# Minibinder variants against phosphoribosyl-dephospho-CoA transferase

The target was phosphoribosyl-dephospho-CoA transferase from Bacillaceae.

Target sequence: MEVNPHDLIRIKGYSYLITDAQEPEWVKVALTQAPYVVVRRAPMEKGHIPIGIRGQQRHERFAAFLPQDAVTEVITPEQLVTQKQWKQSSRYYQLPILQALDDIYEIFQLYDLVWGPVGSVGFELVSGIPTVKDASDLDIIVRLPHFPSIETARQLVAELTRIPIRMDVQLEIPAGAVSLLEYSQGSQLILLKSVCGPKLISHPYR

Starting binder sequence: HNLSPADQKWYDDLTKQFDDTYRSYVGDDDLFLNPAEVKLARLQFYELMYEVLKGQMSPDLQAAMLDKIDEIRAEVNQ

Here is the predicted structure of the unmutated complex.
């Protein structure tokens, strides 16, 4: 089974979670309300998928592992774009952050990009639980086979800056993820989020 | 520290870059960082980036950056 960081997984039940830590009471409540977990950027252990559970409160985060036979469905961020899932949300007209996805869609279509919403927006779109708050950033991933040119990255930032929403756009390449904004600045060092943890790498086009 | 105009500009650029890097890292809710890791992350990224870049800095800039790191460390320990 192939899963990537930020994919959402519908699970058979909370009893399948594998953890050495004491499970907080809110985890069972959260998974009863919405049986979805998030794939973490971490190594698989013994064939088990590294996952996290989101609670209602921002501080409610719990890391665990999931056996592959507990997976009933995998929902990718890019599937949400294919279906334009945000337009089907009952909160579409209430949340400017969801409406902004229309503008992002038009921009990213011009670049023929594979992308999708993640974080609180992605979770709400899949689960139906109203997790997006007024202070929430719009978290986006863009999947690429390799780093783009700095010029392309700057053009994307310029297009996205016209949208009046706080965004966090991550470029996902095989080695991991980098911030689009940081990458576009051309700094000598950039942060790479890898499955083995954060790294500082030389900018490939510096 | 009384930095030259060039060193002052570089200090300002570096501290902005360090803070932007830190915010990018902790902003990824899907890393599932615990509260202690979030609190310490700014210090850790300042220390990491300083160690990588210190060889390119003048002694005055190094001292200013180390003072900044000490300030952040004191805030973490409060």
């Amino acid at each position: 089974m192939e899963v990537n960081p930020h994919d959402l997984i519908r699970i058979k039940g909370y009893s399948y979670l594998i953890t050495d830590a004491q499970e907080p009471e809110w985890v069972k409540v959260a998974l009863t309300q919405a049986p979805y977990v998030v794939v973490r950027r971490a190594p698989m252990e013994k064939g088990h998928i590294p996952i996290g559970i989101r609670g209602q409160q921002r501080h409610e985060r719990f890391a665990a592992f999931l056996p592959q036979d507990a997976v009933t469905e995998v929902i990718t961020p890019e599937q949400l774009v294919t279906q334009k899932q945000w337009k089907q949300s009952s909160r579409y007209y209430q949340l400017p952050i969801l409406q902004a996805l229309d503008d992002i869609y038009e921009i990213f279509q011009l670049y023929d990009l594979v992308w999708g919403p993640v974080g609180s927006v992605g979770f709400e779109l899949v689960s139906g639980i109203p997790t997006v708050k007024d202070a929430s950033d719009l978290d986006i991933i863009v999947r690429l086979p390799h780093f783009p040119s700095i010029e392309t990255a700057r053009q994307l930032v310029a297009e996205l800056t016209r949208i009046p929403i706080r965004m966090d756009v991550q470029l996902e390449i095989p080695a991991g993820a980098v911030s689009l904004l940081e990458y576009s600045q051309g700094s000598q060092l950039i942060l790479l989020k890898s499955v083995c943890g954060p790294k500082l790498i030389s900018h490939p086009y510096r | 520290h009384n930095l030259s105009p060039a060193d002052q500009k570089w200090y300002d650029d570096l501290t902005k870059q360090f803070d932007d890097t830190y915010r990018s890292y902790v902003g990824d809710d899907d890393l599932f960082l615990n509260p202690a890791e979030v609190k310490l992350a700014r210090l850790q990224f300042y220390e990491l980036m300083y160690e990588v870049l210190k060889g390119q800095m003048s002694p005055d800039l190094q001292a200013a950056m180390l003072d900044k790191i000490d300030e952040i460390r004191a805030e973490v320990n409060q």

All structures and binding outcomes here were predicted from modelled interfaces, and none was measured.

## 1. Serine in place of Leu48

Leu48, on the binder's second helix, rested against the target's Leu200. For the serine mutant, the predicted strength of binding grew greatly, and it became the running best. Ser48 touched target Lys199 and Leu200 and hydrogen-bonded to the Leu200 backbone. Among other shifts, binder Phe18 reached target Leu189 and Leu200, while binder Asp29 lost its salt bridge to target Arg61. A small hydroxyl side chain probably suited the exposed backbone of this target strand and let the helices settle closer.

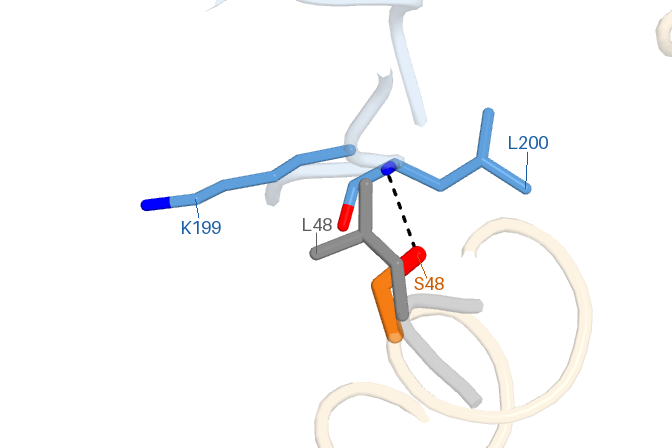
Serine (orange) in place of Leu48 (gray), with target Lys199 and Leu200 in blue and the old binder overlaid on the new pose. Only one of the repeated predictions is pictured each time, with dashes for its possible hydrogen bonds; some don't hold up in repeat predictions, and the text doesn't count them.

## 2. Phenylalanine in place of Asn34

Asn34, in the loop between the binder's first two helices, only grazed target Arg40 and Ala63. The predicted effect of phenylalanine on binding was neutral, so asparagine stayed. The ring lay against target Arg40, Ala63 and Phe65, but covering this extra surface brought no evident benefit.

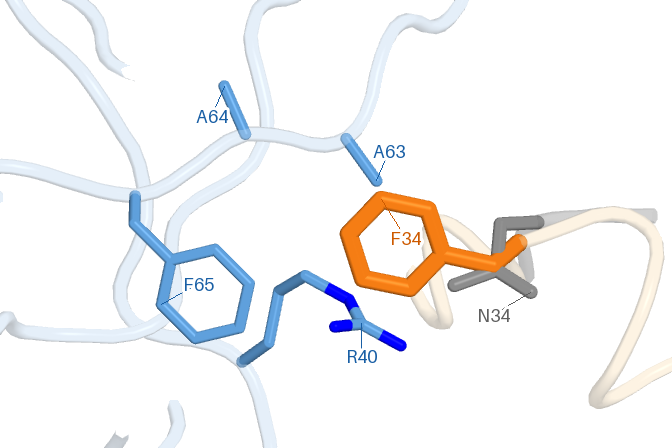
Phenylalanine in place of Asn34, beside target Arg40, Ala63, Ala64 and Phe65.

## 3. Asparagine in place of Phe32, threonine in place of Glu37

The binder's loop residue Phe32 sat among target Val38, Arg40, Gly52, Ile53, Arg54 and Arg61, with its backbone hydrogen-bonded to Arg40. Glu37, on the binder's second helix, formed a salt bridge with the same arginine. The double change led to a large loss of predicted affinity and was dropped.

The mutant could not be placed reliably on the target. Losing either a large nonpolar anchor or a charge pair could have been costly, and this mutant did not separate the two.

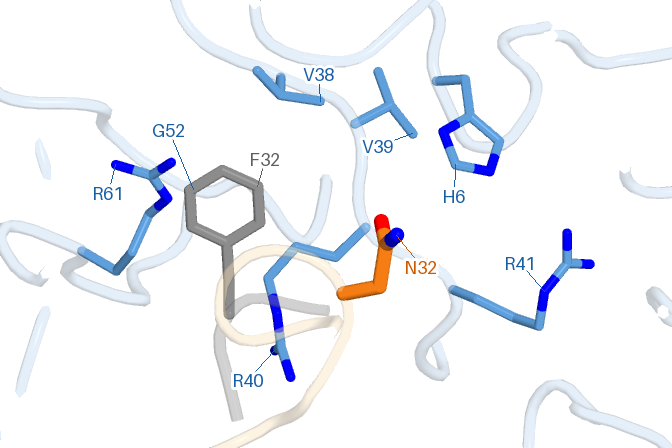
Asparagine in place of Phe32, overlaid on the earlier pose among target residues including Val38, Arg40, Gly52 and Arg61.

## 4. Isoleucine in place of Ser48

Binder Ser48 touched target Lys199 and Leu200 and bonded to the latter's backbone. With isoleucine, the modelled strength of binding shrank sharply, and serine was retained. Ile48 still met Leu200, but its side chain could not form the hydrogen bond. Binder Phe18 also left target Leu189 and Leu200. Like the original leucine, isoleucine seemed too bulky and nonpolar for a close approach to this strand.

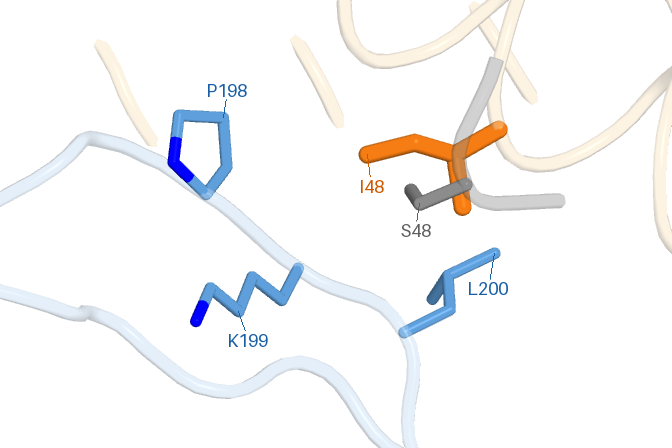
Isoleucine in place of Ser48, beside target Pro198, Lys199 and Leu200.

## 5. Valine in place of Leu33

Leu33, in the binder's loop, made only marginal contact with target Arg40. The computed effect of valine on binding was strongly negative, so the change was discarded.

Val33 had no stable target contact. Binder Asp29, Gln44 and Phe45 lost their packing against target Arg61, Pro198 and Leu200 respectively, although binder Ala41 reached Pro198. The leucine's own contacts did not explain so large a loss. It may have supported the loop's shape in a way that the shorter, beta-branched valine could not.

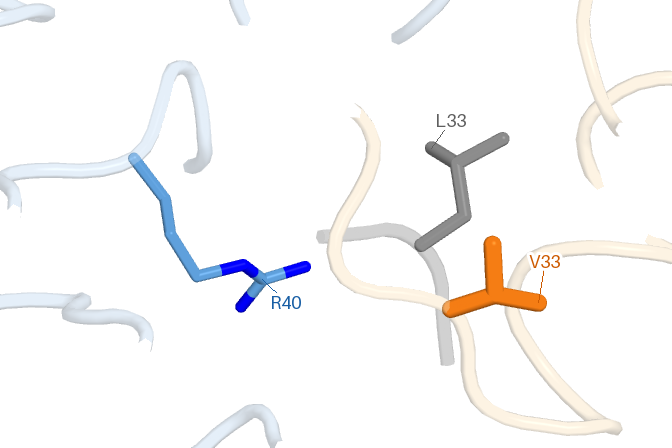
Valine in place of Leu33, near target Arg40.

## 6. Glutamine in place of Glu37

Binder Glu37 paired with the positive charge of target Arg40. The glutamine mutant showed a large loss of predicted affinity and was not kept. Gln37 held no lasting contact, and the backbone hydrogen bond from binder Phe32 to Arg40 also disappeared. New contacts from binder Thr21 and Tyr25 to target Leu191 did not compensate. Since glutamine is close to glutamate in size, the missing charge was the likely cause.

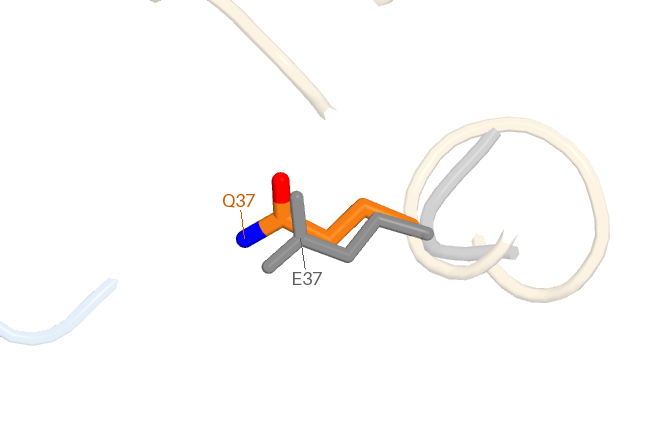
Glutamine in place of Glu37, with the old binder overlaid on the new pose and no target residue near enough to draw.

## 7. Glutamate in place of Leu31

Leu31, in the binder's loop, hydrogen-bonded through its backbone to target Arg40. For the glutamate mutant, the predicted strength of binding persisted, and the running best was unchanged. Glu31 lay against target Lys193 and formed a salt bridge with it. That attraction may have only repaid the cost of drawing both charges away from water.

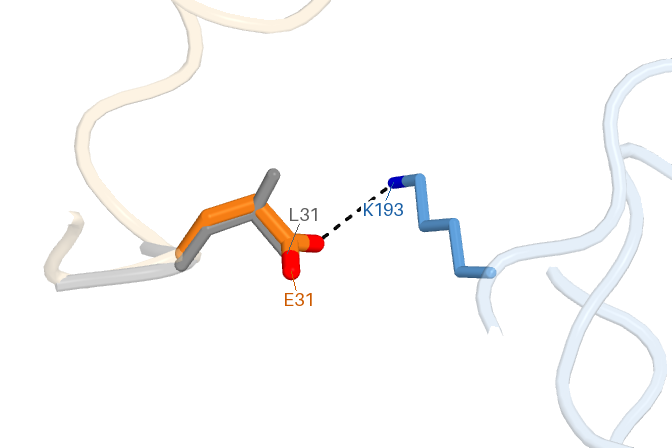
Glutamate in place of Leu31, beside target Lys193.

## 8. Proline in place of Asp29

The binder's loop residue Asp29 leaned on target Arg61 and made a backbone hydrogen bond to it. The predicted effect of proline on binding was positive, and Pro29 joined Ser48 in the running best. Proline kept both interactions, so the contacts did not explain the gain. Its ring restricts the backbone and may have held the loop near its bound shape.

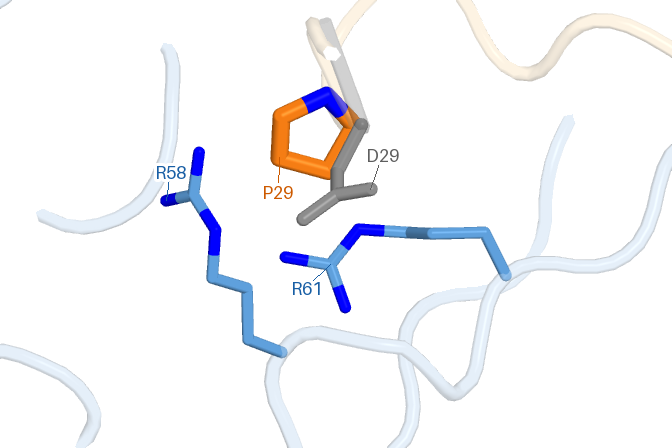
Proline in place of Asp29, beside target Arg58 and Arg61.

## 9. Serine in place of Asp30

Asp30, in the binder's loop, formed a salt bridge with target Arg54 but also sat near the negative charge of target Asp139. Serine gave about equal predicted affinity and was not carried forward. Ser30 made no consistent contact with the target. Removing an attraction and a repulsion together may have left the balance unchanged.

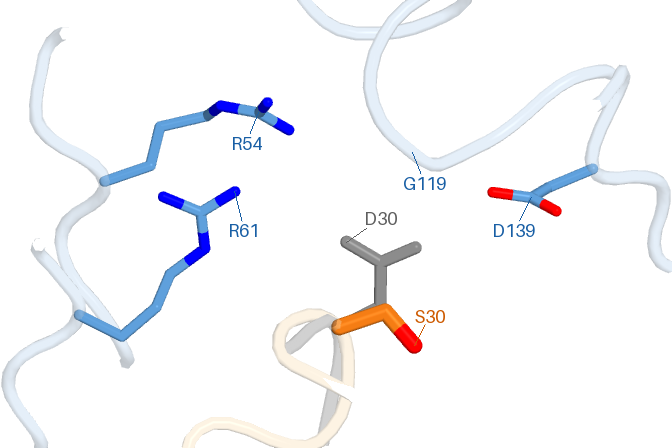
Serine in place of Asp30, with target Arg54, Arg61, Gly119 and Asp139.

## 10. Asparagine in place of Asp30, glycine in place of Met49

Binder Asp30 still lay near target Arg54 and Asp139, while Met49, on the binder's second helix, brushed target Leu189 and Leu200. For this double mutant, the computed strength of binding grew, and both changes entered the running best.

Asn30 hydrogen-bonded to Asp139, and Gly49 remained at the fringe of the two leucines. Binder Leu31 and Leu53 gained contacts with target Lys193 and Gln188 respectively, while binder Gln44 lost its hydrogen bond to the backbone of target Cys196. Relief of charge repulsion or reduced bulk on the helix could have helped, but neither change was tested alone.

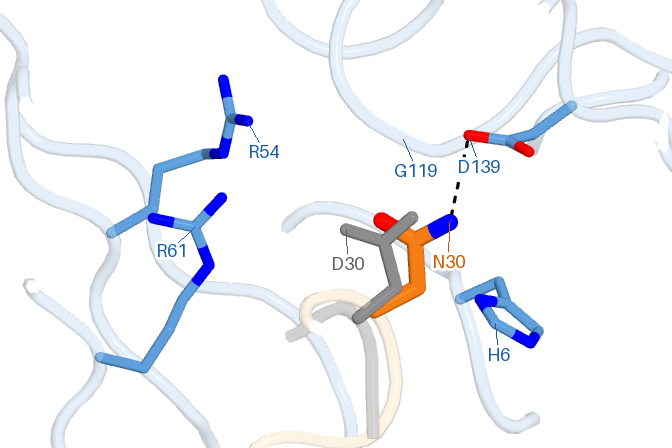
Asparagine in place of Asp30, with target His6, Arg54, Arg61, Gly119 and Asp139.

## 11. Asparagine in place of Leu31, lysine in place of Phe45

Binder Leu31 rested on target Lys193, and Phe45, on the binder's second helix, covered target Leu191, Pro198 and Leu200. The modelled effect of the pair on binding was negative, so neither was kept.

Asn31 scarcely reached Lys193, which now formed a salt bridge with binder Asp28. Lys45 touched the same residues as the ring had. Placing a charge on that nonpolar patch was a plausible cost, though the loop change could also have contributed.

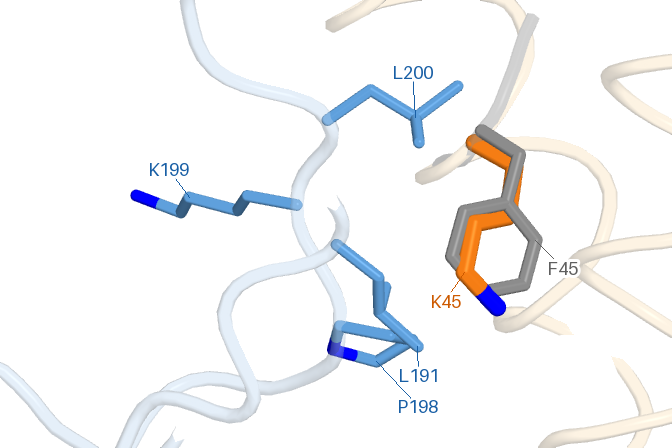
Lysine in place of Phe45, beside target Leu191, Pro198, Lys199 and Leu200.

## 12. Asparagine in place of Ser48

Binder Ser48 lay against target Lys199 and Leu200, still hydrogen-bonded to the Leu200 backbone. Asparagine brought a loss of predicted affinity, and the running best stood. Asn48 only skimmed target Pro198, Lys199 and Leu200 without making that bond, and binder Val52 lost contact with target Ile201. Polarity alone was apparently insufficient, as the site seemed to need serine's short reach too.

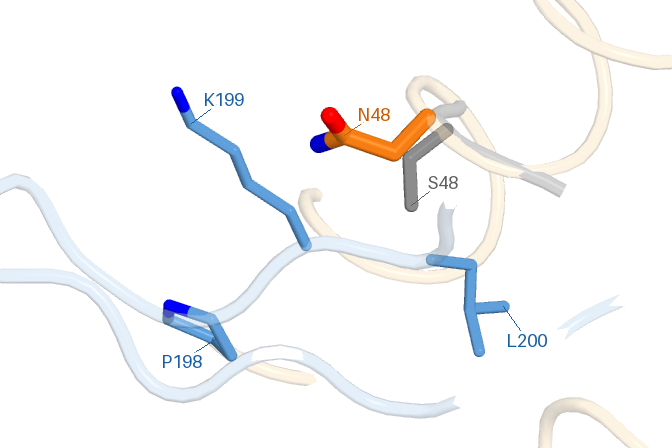
Asparagine in place of Ser48, beside target Pro198, Lys199 and Leu200.

## 13. Isoleucine in place of Thr21, glutamate in place of Pro29

Thr21, on the binder's first helix, lightly touched target Leu191 and Leu200. Binder Pro29 contacted target Arg58 and Arg61, with a backbone hydrogen bond to the latter. With both changes, the expected strength of binding persisted, and neither was adopted.

Ile21 settled against Leu200. Glu29 kept the Arg58 contact and the backbone bond and added a salt bridge to Arg61. Either new interaction might have offset the loss of proline's rigidity, but their separate effects were unresolved.

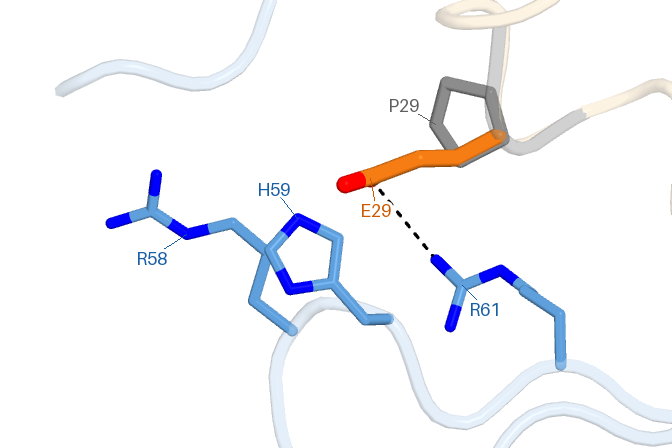
Glutamate in place of Pro29, beside target Arg58, His59 and Arg61.

## 14. Methionine in place of Leu53

Leu53, on the binder's second helix, sat against target Gln188 and Leu189. The predicted effect of methionine on binding was neutral, and leucine remained. Met53 touched the same residues, suggesting that either medium-sized nonpolar side chain could cover this spot.

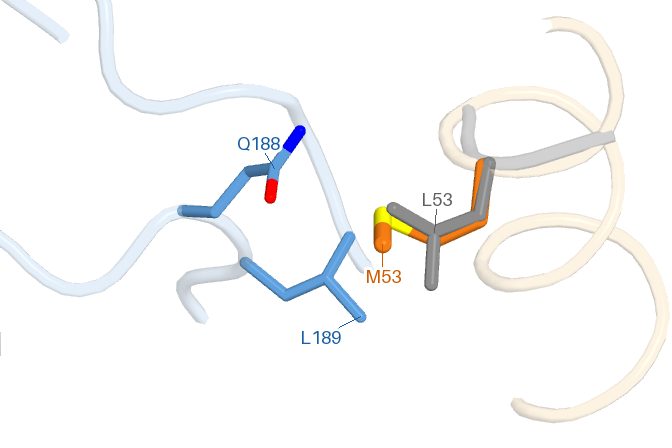
Methionine in place of Leu53, beside target Gln188 and Leu189.

## 15. Isoleucine in place of Phe32, phenylalanine in place of Leu33

Binder Phe32 filled the site lined by target Val38, Arg40, Gly52, Ile53, Arg54 and Arg61, while binder Leu33 just reached Arg40. The pair left predicted affinity about level and was not carried forward.

Ile32 kept the backbone bond to Arg40 and traded Val38 and Arg54 for target Phe62 and Ala63. Phe33 stayed peripheral, and binder Pro29 lost its packing against target Arg58 and Arg61. An aromatic ring at position 32 therefore seemed dispensable, at least with phenylalanine next to it.

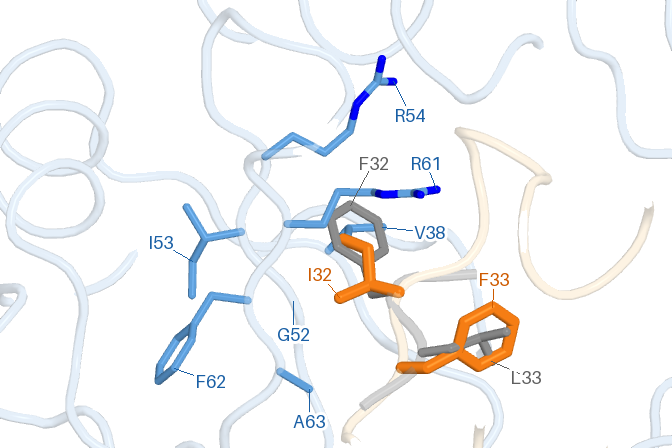
Isoleucine in place of Phe32 and phenylalanine in place of Leu33, with target Val38, Gly52, Ile53, Arg54, Arg61, Phe62 and Ala63.

## 16. Leucine in place of Asn30

Binder Asn30 hydrogen-bonded to target Asp139. For the leucine mutant, the modelled strength of binding held steady, so asparagine stayed. Leu30 lay against Asp139 without the bond, and target Lys193 exchanged its contact with binder Leu31 for a salt bridge to binder Asp28. The asparagine's hydrogen bond thus appeared replaceable, a further reason not to credit it alone for the gain in mutant 10.

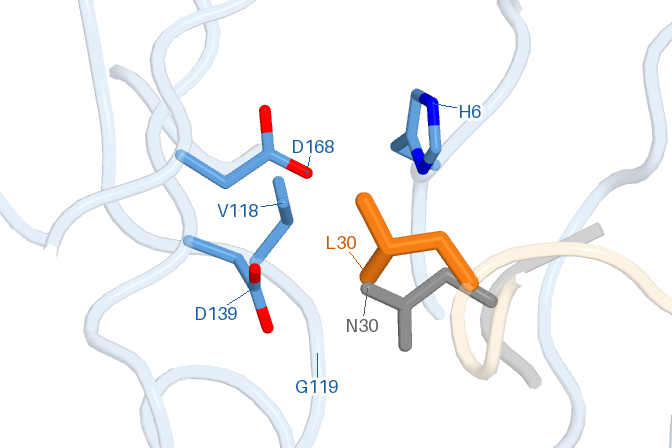
Leucine in place of Asn30, with target His6, Val118, Gly119, Asp139 and Asp168.

## 17. Tyrosine in place of Phe32

The ring of binder Phe32 lay among target Val38, Arg40, Gly52, Ile53, Arg54 and Arg61. The computed effect of tyrosine on binding was neutral, and phenylalanine was retained. Tyr32 preserved those contacts and the backbone bond to Arg40. The site seemed to have room for the hydroxyl without gaining anything from it.

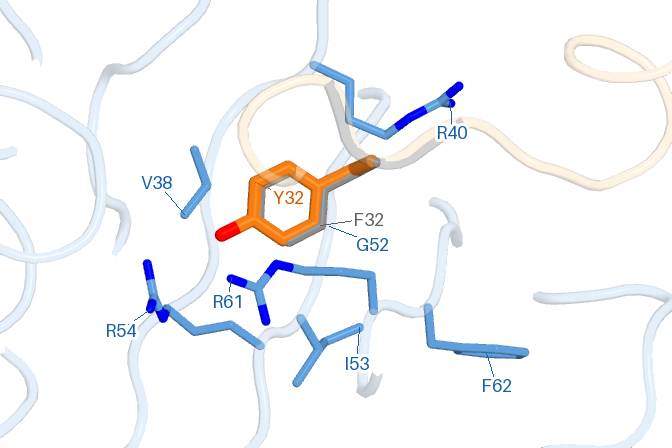
Tyrosine in place of Phe32, among target Val38, Arg40, Gly52, Ile53, Arg54, Arg61 and Phe62.

## The final design and the target's preferences

The best design overall was mutant 10, predicted to bind far better than the start. It carried proline in place of Asp29, asparagine in place of Asp30, serine in place of Leu48 and glycine in place of Met49.

Final binder sequence: HNLSPADQKWYDDLTKQFDDTYRSYVGDPNLFLNPAEVKLARLQFYESGYEVLKGQMSPDLQAAMLDKIDEIRAEVNQ

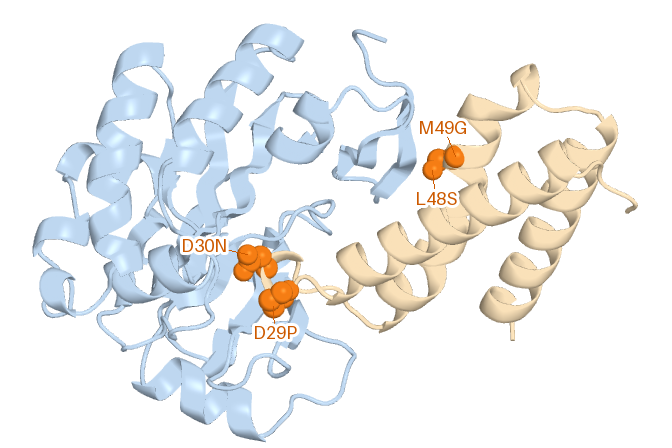
The final complex, with the target pale blue, the binder pale orange and the side chains that differ from the start as orange spheres.

In the binder's loop, the predictions favored a large, mostly nonpolar residue at position 32, seated among the target's Arg40, Arg54 and Arg61. Phenylalanine and tyrosine both served, as did isoleucine when paired with Phe33. They also favored a negative charge at binder position 37 to pair with target Arg40, and proline over aspartate at 29. Binder positions 30, 31 and 34 were more permissive, and added contacts there did not by themselves improve predicted binding.

Along the binder's second helix, the predictions favored serine at 48, small enough to approach target Leu200 and hydrogen-bond to its backbone. Around it, the nonpolar binder residues Phe45, Val52 and Leu53 covered the target patch that includes Leu189, Leu191, Pro198 and Leu200, with methionine equally acceptable at 53.

The changes to avoid, by these predictions, were leucine, isoleucine or asparagine at binder position 48, loss of the charge at 37, and valine at 33, despite how little that position touched the target. Asparagine at 32 and lysine at 45 were also suspect, although each was tested only alongside another change.